Engineer: The target is a response regulator from Spirosoma, possibly a single domain of it.

Target sequence: MIDTPTPWIALLDDDEDDFMFWQYGFDNWAKTISLKWFVSAESFLGEAAKAANRPTAIVLDGVVPTDDQEAWLTTFLGHVCCQNIPVFMLSGQFNQEQQQRFLALGASGYLVKPTSFQELQDIILKVVDKQGPPVASL

Starting binder: SRMEEIGDRAWALSYRSPTARRLLRESVLTVQAVEADPSLTPEQRRRRFDEFAEAAEPIVEEIERALQ

Analyst: All structures and binding effects here are computational predictions, with no experimental measurement behind them.

Engineer: What does D8G/R21Y do, in the binder's first and second helices?

Analyst: It ranks lower than the starting design, which remains the incumbent. Binder D8 rests against target S116 and hydrogen-bonds to the F117 backbone, while binder R21 forms a salt bridge with target D17. The mutant has no reliable pose. Glycine removes one side chain and tyrosine removes the other's charge, so either could be responsible.

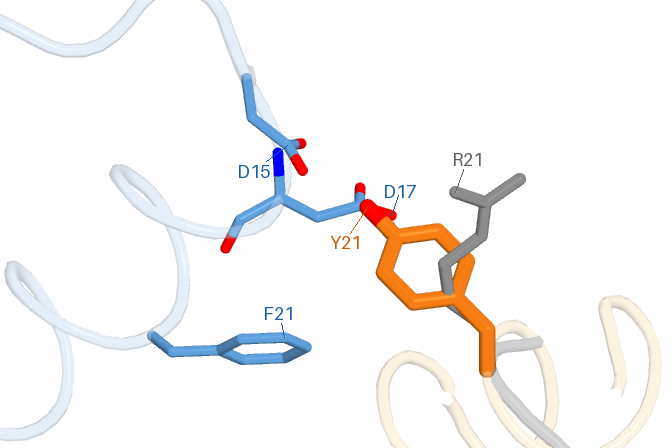
R21Y is overlaid on the earlier pose near target D15, D17 and F21, with the old side chain gray, the new one orange and target residues blue. In every panel, a dashed line is a polar contact in that particular model; the discussion ignores those that don't recur across predictions.

Engineer: What about V28I, in helix 2?

Analyst: Predicted affinity increases, and this design becomes the incumbent. Both valine and isoleucine nestle among target M20, F21, Y24 and F117. Since the partners are unchanged, the extra carbon probably fills this hydrophobic patch more completely.

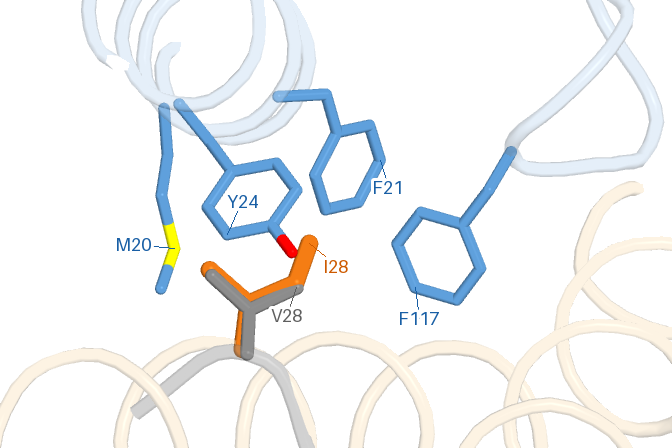
V28I is shown with target M20, F21, Y24 and F117.

Engineer: And S27F, one position earlier?

Analyst: It ranks about level, so serine stays. Serine only grazes target F117, whereas phenylalanine packs against it, and binder R21 gains contact with target F21. These added contacts bring no clear predicted benefit.

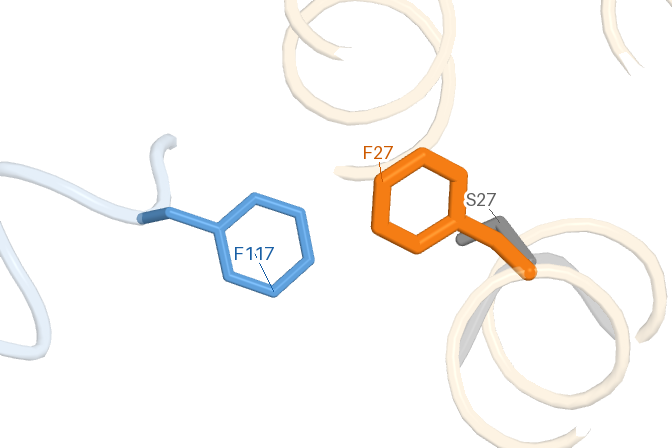
S27F is shown beside target F117.

Engineer: How does Y15E/V34L fare, in the loop after helix 1 and in helix 2?

Analyst: It is far inferior by the score. Binder Y15 lies against target K113 and hydrogen-bonds to the P114 backbone, while binder V34 has no lasting contact. The mutant cannot be placed with confidence. Exchanging an aromatic ring for a carboxylate is the likelier cause, though this pair does not isolate it.

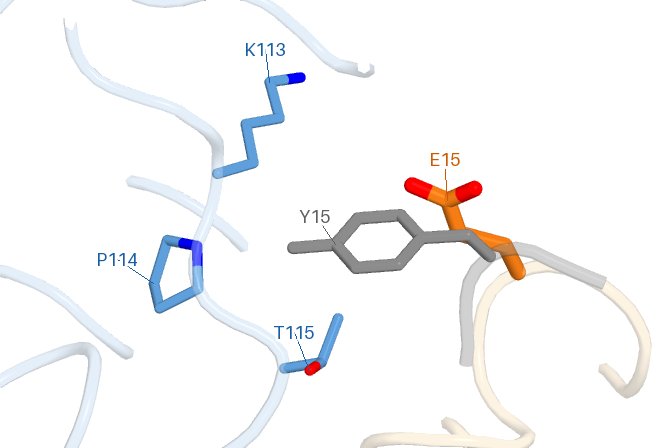
Y15E is shown with target K113, P114 and T115.

Engineer: What happens with L24D/I28P, both in helix 2?

Analyst: Predicted affinity decreases sharply. Binder L24 touches target F21, and binder I28 occupies the hydrophobic patch, but no dependable pose emerges for their replacements. Aspartate would bring charge to a nonpolar surface, and proline, lacking a backbone NH, could disrupt the helix.

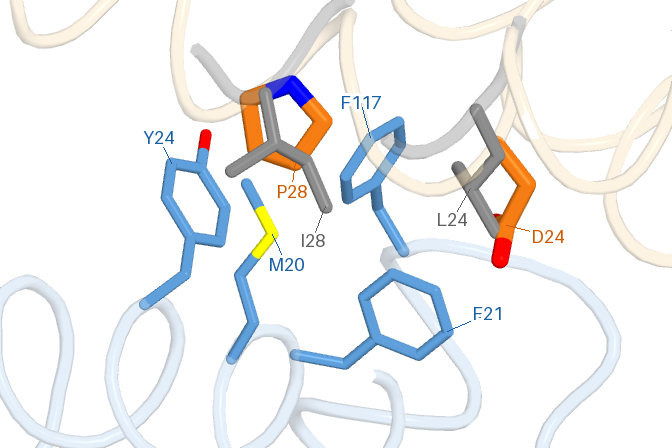
L24D/I28P is overlaid on the earlier pose with target M20, F21, Y24 and F117.

Engineer: And L24V alone?

Analyst: It is predicted to bind more weakly. Valine still touches target F21, as leucine does, but binder Y15 loses its hydrogen bond to the target P114 backbone. The shorter, beta-branched side chain may shift how the binder sits.

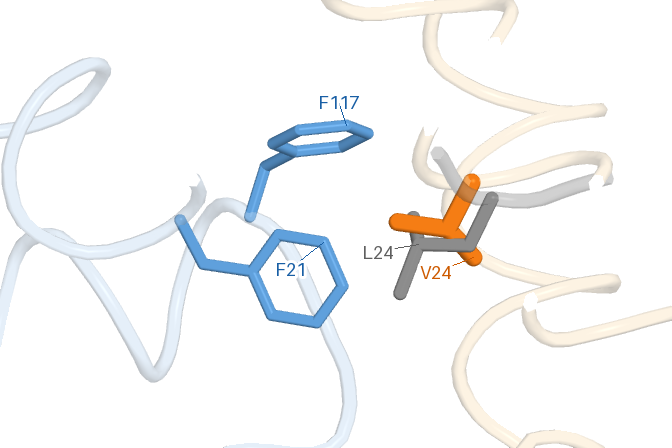
L24V is shown with target F21 and F117.

Engineer: What does Y15F/L24N give?

Analyst: It ranks much lower, with no trustworthy pose. Phenylalanine lacks the hydroxyl that presumably bonds to target P114, and asparagine puts a polar amide where leucine meets target F21. Both could contribute.

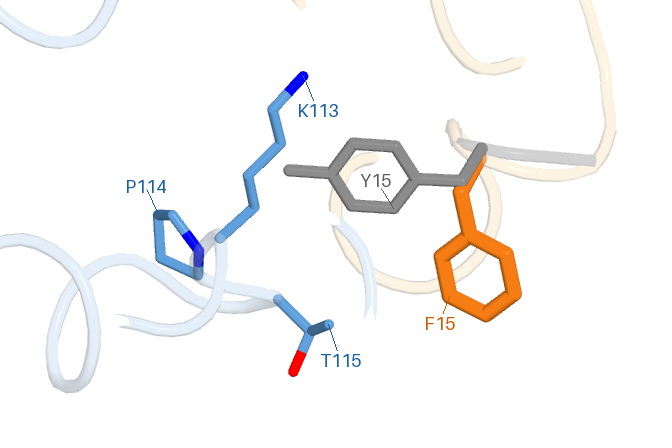
Y15F is overlaid on the earlier pose near target K113, P114 and T115.

Engineer: How does Y15F do by itself?

Analyst: It is inferior by the score. The ring only brushes target P114 and T115, without tyrosine's hydrogen bond or its packing against target K113. The hydroxyl therefore seems to hold the ring in place. The drop is smaller than with Y15F/L24N, suggesting that asparagine carries its own cost.

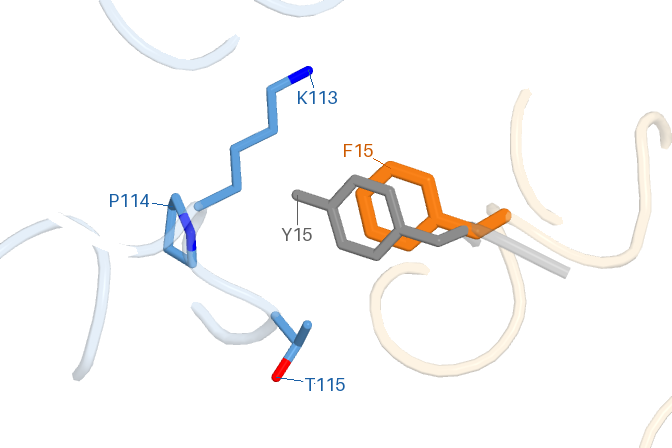
Y15F is shown with target K113, P114 and T115.

Engineer: What about W11L/E26I, in helices 1 and 2?

Analyst: This design is predicted to bind more tightly, and both mutations join V28I in the incumbent. Leucine keeps tryptophan's contacts with target P114, T115, S116 and F117, but gives up F21, L120 and the hydrogen bond to the P114 backbone. Meanwhile, binder A12 now meets target T115, and binder Q32 meets target Y24. A smaller side chain may let the helices settle closer. Binder position 26 has no steady contact before or after, but neither mutation can be credited alone.

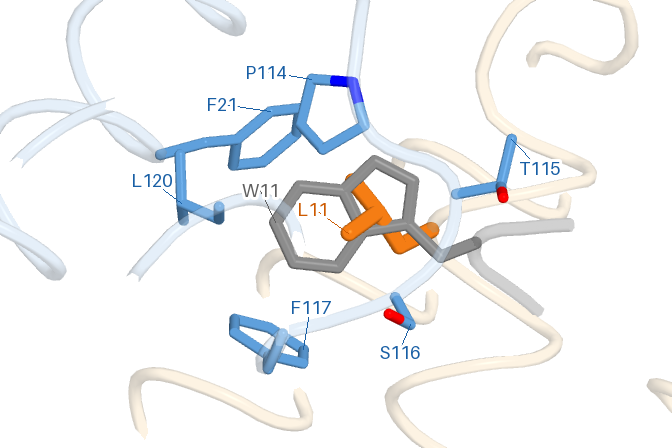
W11L is shown with target F21, P114, T115, S116, F117 and L120.

Engineer: How does L11Y/I28T compare?

Analyst: Predicted affinity decreases greatly, and the pose is uncertain. Tyrosine adds bulk where leucine lies along target residues 114 to 117. Threonine is smaller than isoleucine and brings a hydroxyl to the hydrophobic patch, which could weaken packing there.

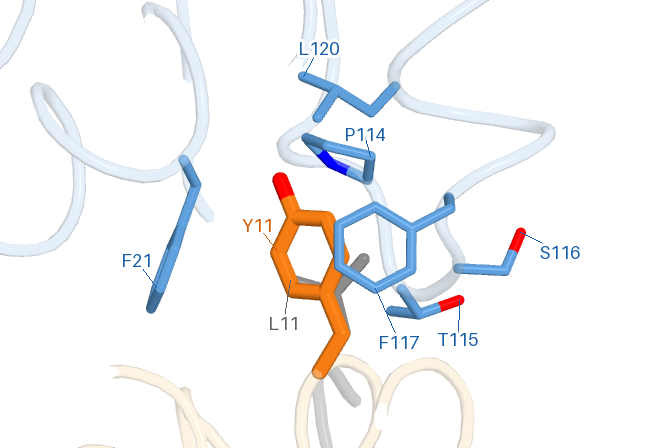
L11Y is shown with target F21, P114, T115, S116, F117 and L120.

Engineer: And L11Y/A12H, both in helix 1?

Analyst: The ranking is essentially unchanged, so the incumbent stays. Tyrosine keeps leucine's partners and adds target F21 and L120. Alanine's packing against target T115 gives way to a hydrogen bond between the backbones, and binder Y15 also reaches that threonine. Tyrosine is tolerated here, which casts suspicion on I28T in the previous design.

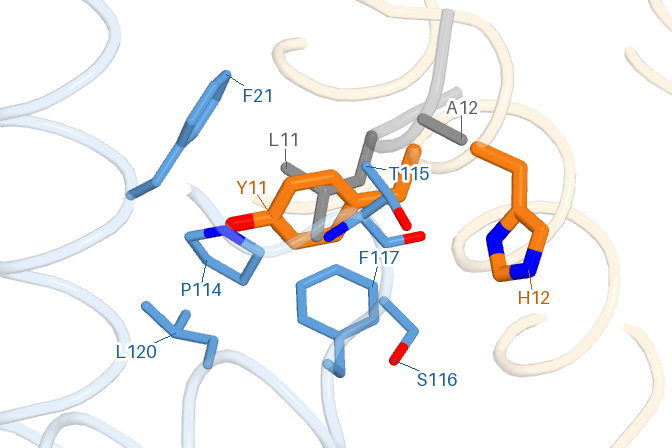
L11Y/A12H is shown with target F21, P114, T115, S116, F117 and L120.

Engineer: What comes of L11V/L29V, one in each of the first two helices?

Analyst: It is predicted to bind far more weakly, and no convincing pose is found. Binder L11 covers target residues 114 to 117, and binder L29 touches target M20. Valine has less reach and suits helices less well, so either site could suffer.

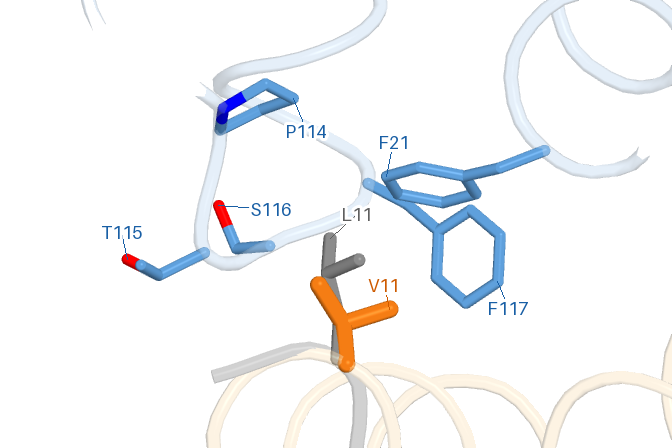
L11V is shown with target F21, P114, T115, S116 and F117.

Engineer: What about I59E, in helix 3?

Analyst: Predicted affinity holds about steady, and the mutation is not kept. Neither side chain makes persistent contact with the target, which probably explains the tolerance, although binder Y15 gains packing against target P114.

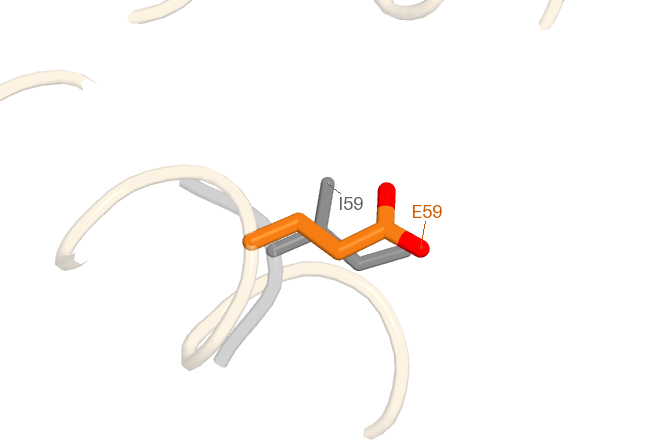
I59E is shown with no target residue near enough to draw.

Engineer: And S14Q, at the end of helix 1?

Analyst: It ranks far lower. Serine just skims target F21, and the glutamine design cannot be positioned reliably. There may be no room for a longer side chain, but that faint contact does not by itself explain the drop.

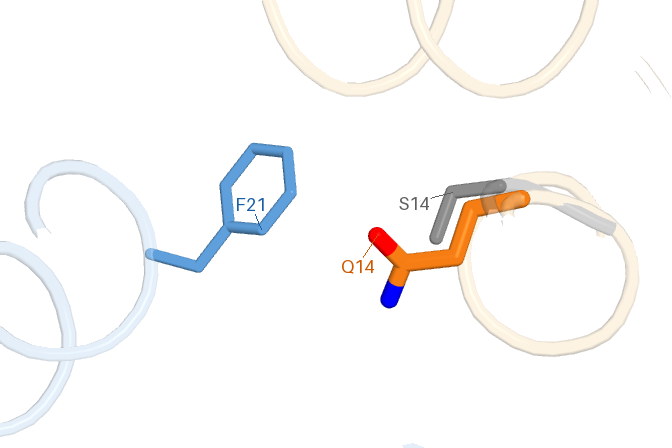
S14Q is shown beside target F21.

Engineer: How does S27F/Q44E fare, in helices 2 and 3?

Analyst: It is superior by the score and becomes the incumbent. Phenylalanine packs against target F117 where serine has no stable contact, while binder L11 loses touch with target P114. Binder position 44 stays out of contact. S27F alone is neutral in an earlier design, so the gain may depend on the added charge or on the intervening W11L/E26I. The contacts do not settle it.

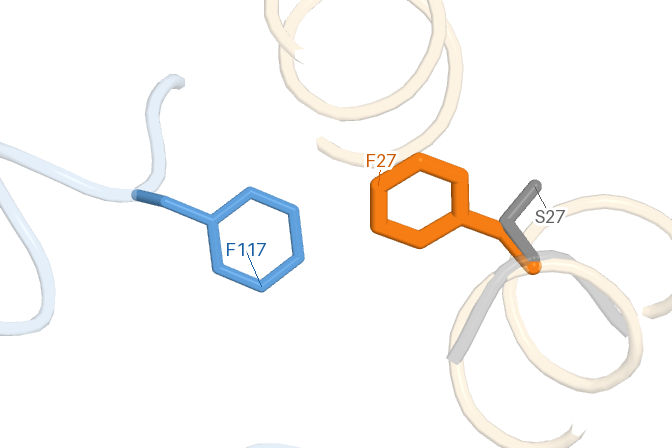
S27F is shown with target F117.

Engineer: What does Y15E do on its own?

Analyst: Predicted affinity decreases steeply, leaving no credible pose. Tyrosine packs against target K113 and P114 and hydrogen-bonds to the P114 backbone. Glutamate might seem a good partner for that lysine, but charge apparently cannot replace the ring and its hydroxyl.

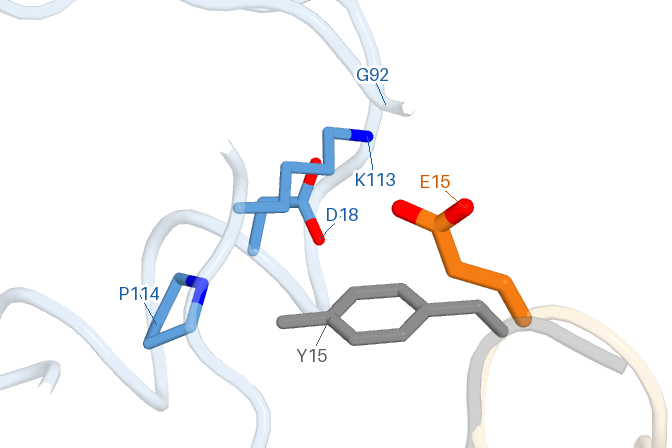
Y15E is overlaid on the earlier pose with target D18, G92, K113 and P114.

Engineer: What about A12T/Q32Y, in helices 1 and 2?

Analyst: It is far inferior by the score. Threonine trades alanine's packing against target T115 for a hydrogen bond to its backbone. Tyrosine keeps glutamine's contact with target Y24 and adds packing and a hydrogen bond with target D27. These contacts look favorable and leave the result unexplained.

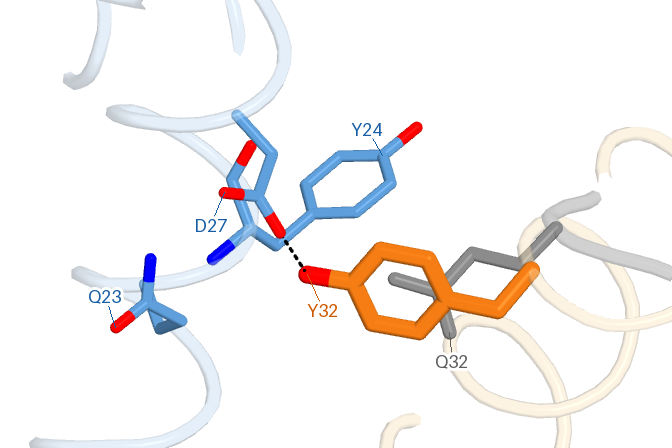
Q32Y is shown with target Q23, Y24 and D27.

Engineer: And D8N/L24G?

Analyst: It is predicted to bind much more weakly, with an unresolved pose. Asparagine removes the charge beside target S116 and the F117 backbone. Glycine deletes the side chain touching target F21 and F117 and may loosen helix 2. Their effects cannot be separated.

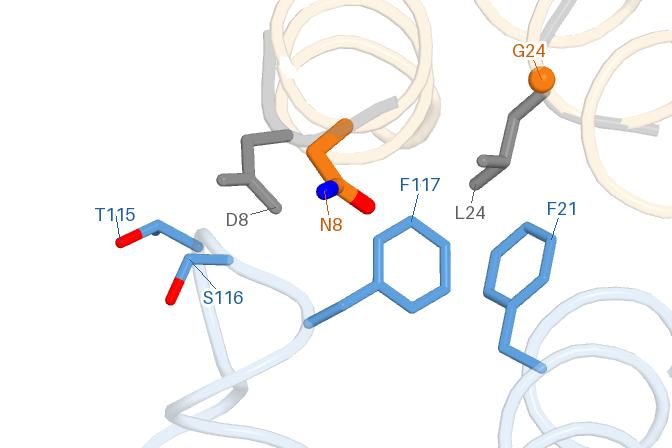
D8N/L24G is overlaid on the earlier pose with target F21, T115, S116 and F117.

Engineer: How does R21K/L24F compare, both in helix 2?

Analyst: It ranks far below the incumbent. Arginine forms salt bridges with target D15, D17 and D18, whereas lysine bridges only to D15, though it still touches D17. Phenylalanine retains leucine's contacts with target F21 and F117, but binder L11 leaves target F117 for F21 and P114. Losing arginine's broad charged group, crowding by the ring, or both could be responsible.

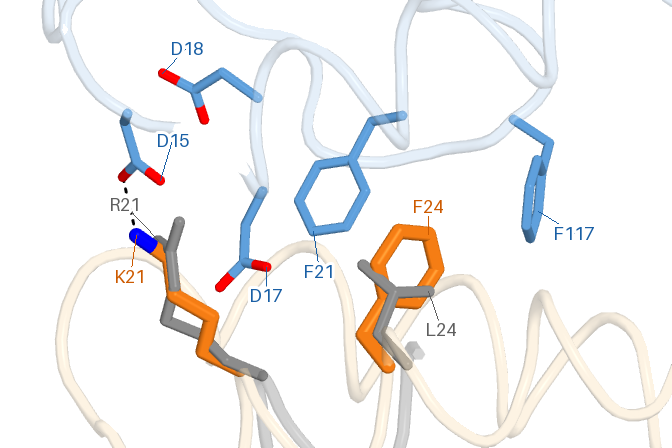
R21K/L24F is shown with target D15, D17, D18, F21 and F117.

Engineer: Which design is best overall?

Analyst: The one carrying W11L/E26I/S27F/V28I/Q44E. It ranks far higher than the start, and its interface is predicted with confidence.

Final sequence: SRMEEIGDRALALSYRSPTARRLLRIFILTVQAVEADPSLTPEERRRRFDEFAEAAEPIVEEIERALQ

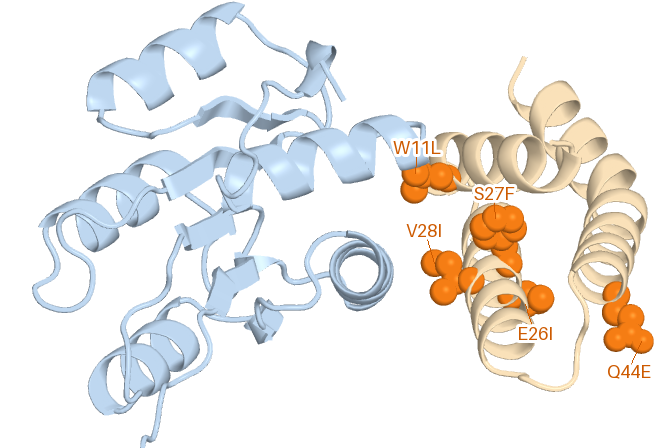
The final complex shows the target in pale blue and the binder in pale orange, with side chains that differ from the start as orange spheres.

Engineer: What does this target want from a binder?

Analyst: The predictions favor a hydrophobic face on helix 2 against target M20, F21, Y24 and F117. On the binder, isoleucine outranks valine at 28 and leucine outranks valine at 24, with F27, L29 and Q32 extending the contact. Along target residues 113 to 117, they favor tyrosine at binder position 15, apparently for both ring and hydroxyl. Binder position 11 accommodates leucine or a large aromatic, with leucine in the best design and alanine beside it.

Charged residues complete the modelled interface: binder D8 meets the target F117 backbone, binder R21 engages target D15, D17 and D18, and binder R25 pairs with target D17. None is changed alone, so their individual value is inferred.

The predictions disfavor glutamine at binder position 14 and glutamate or phenylalanine at 15. Paired mutations also argue against polar or helix-breaking residues at 24 and 28. Added contacts alone are a poor guide, since designs that gain them can rank level or much lower.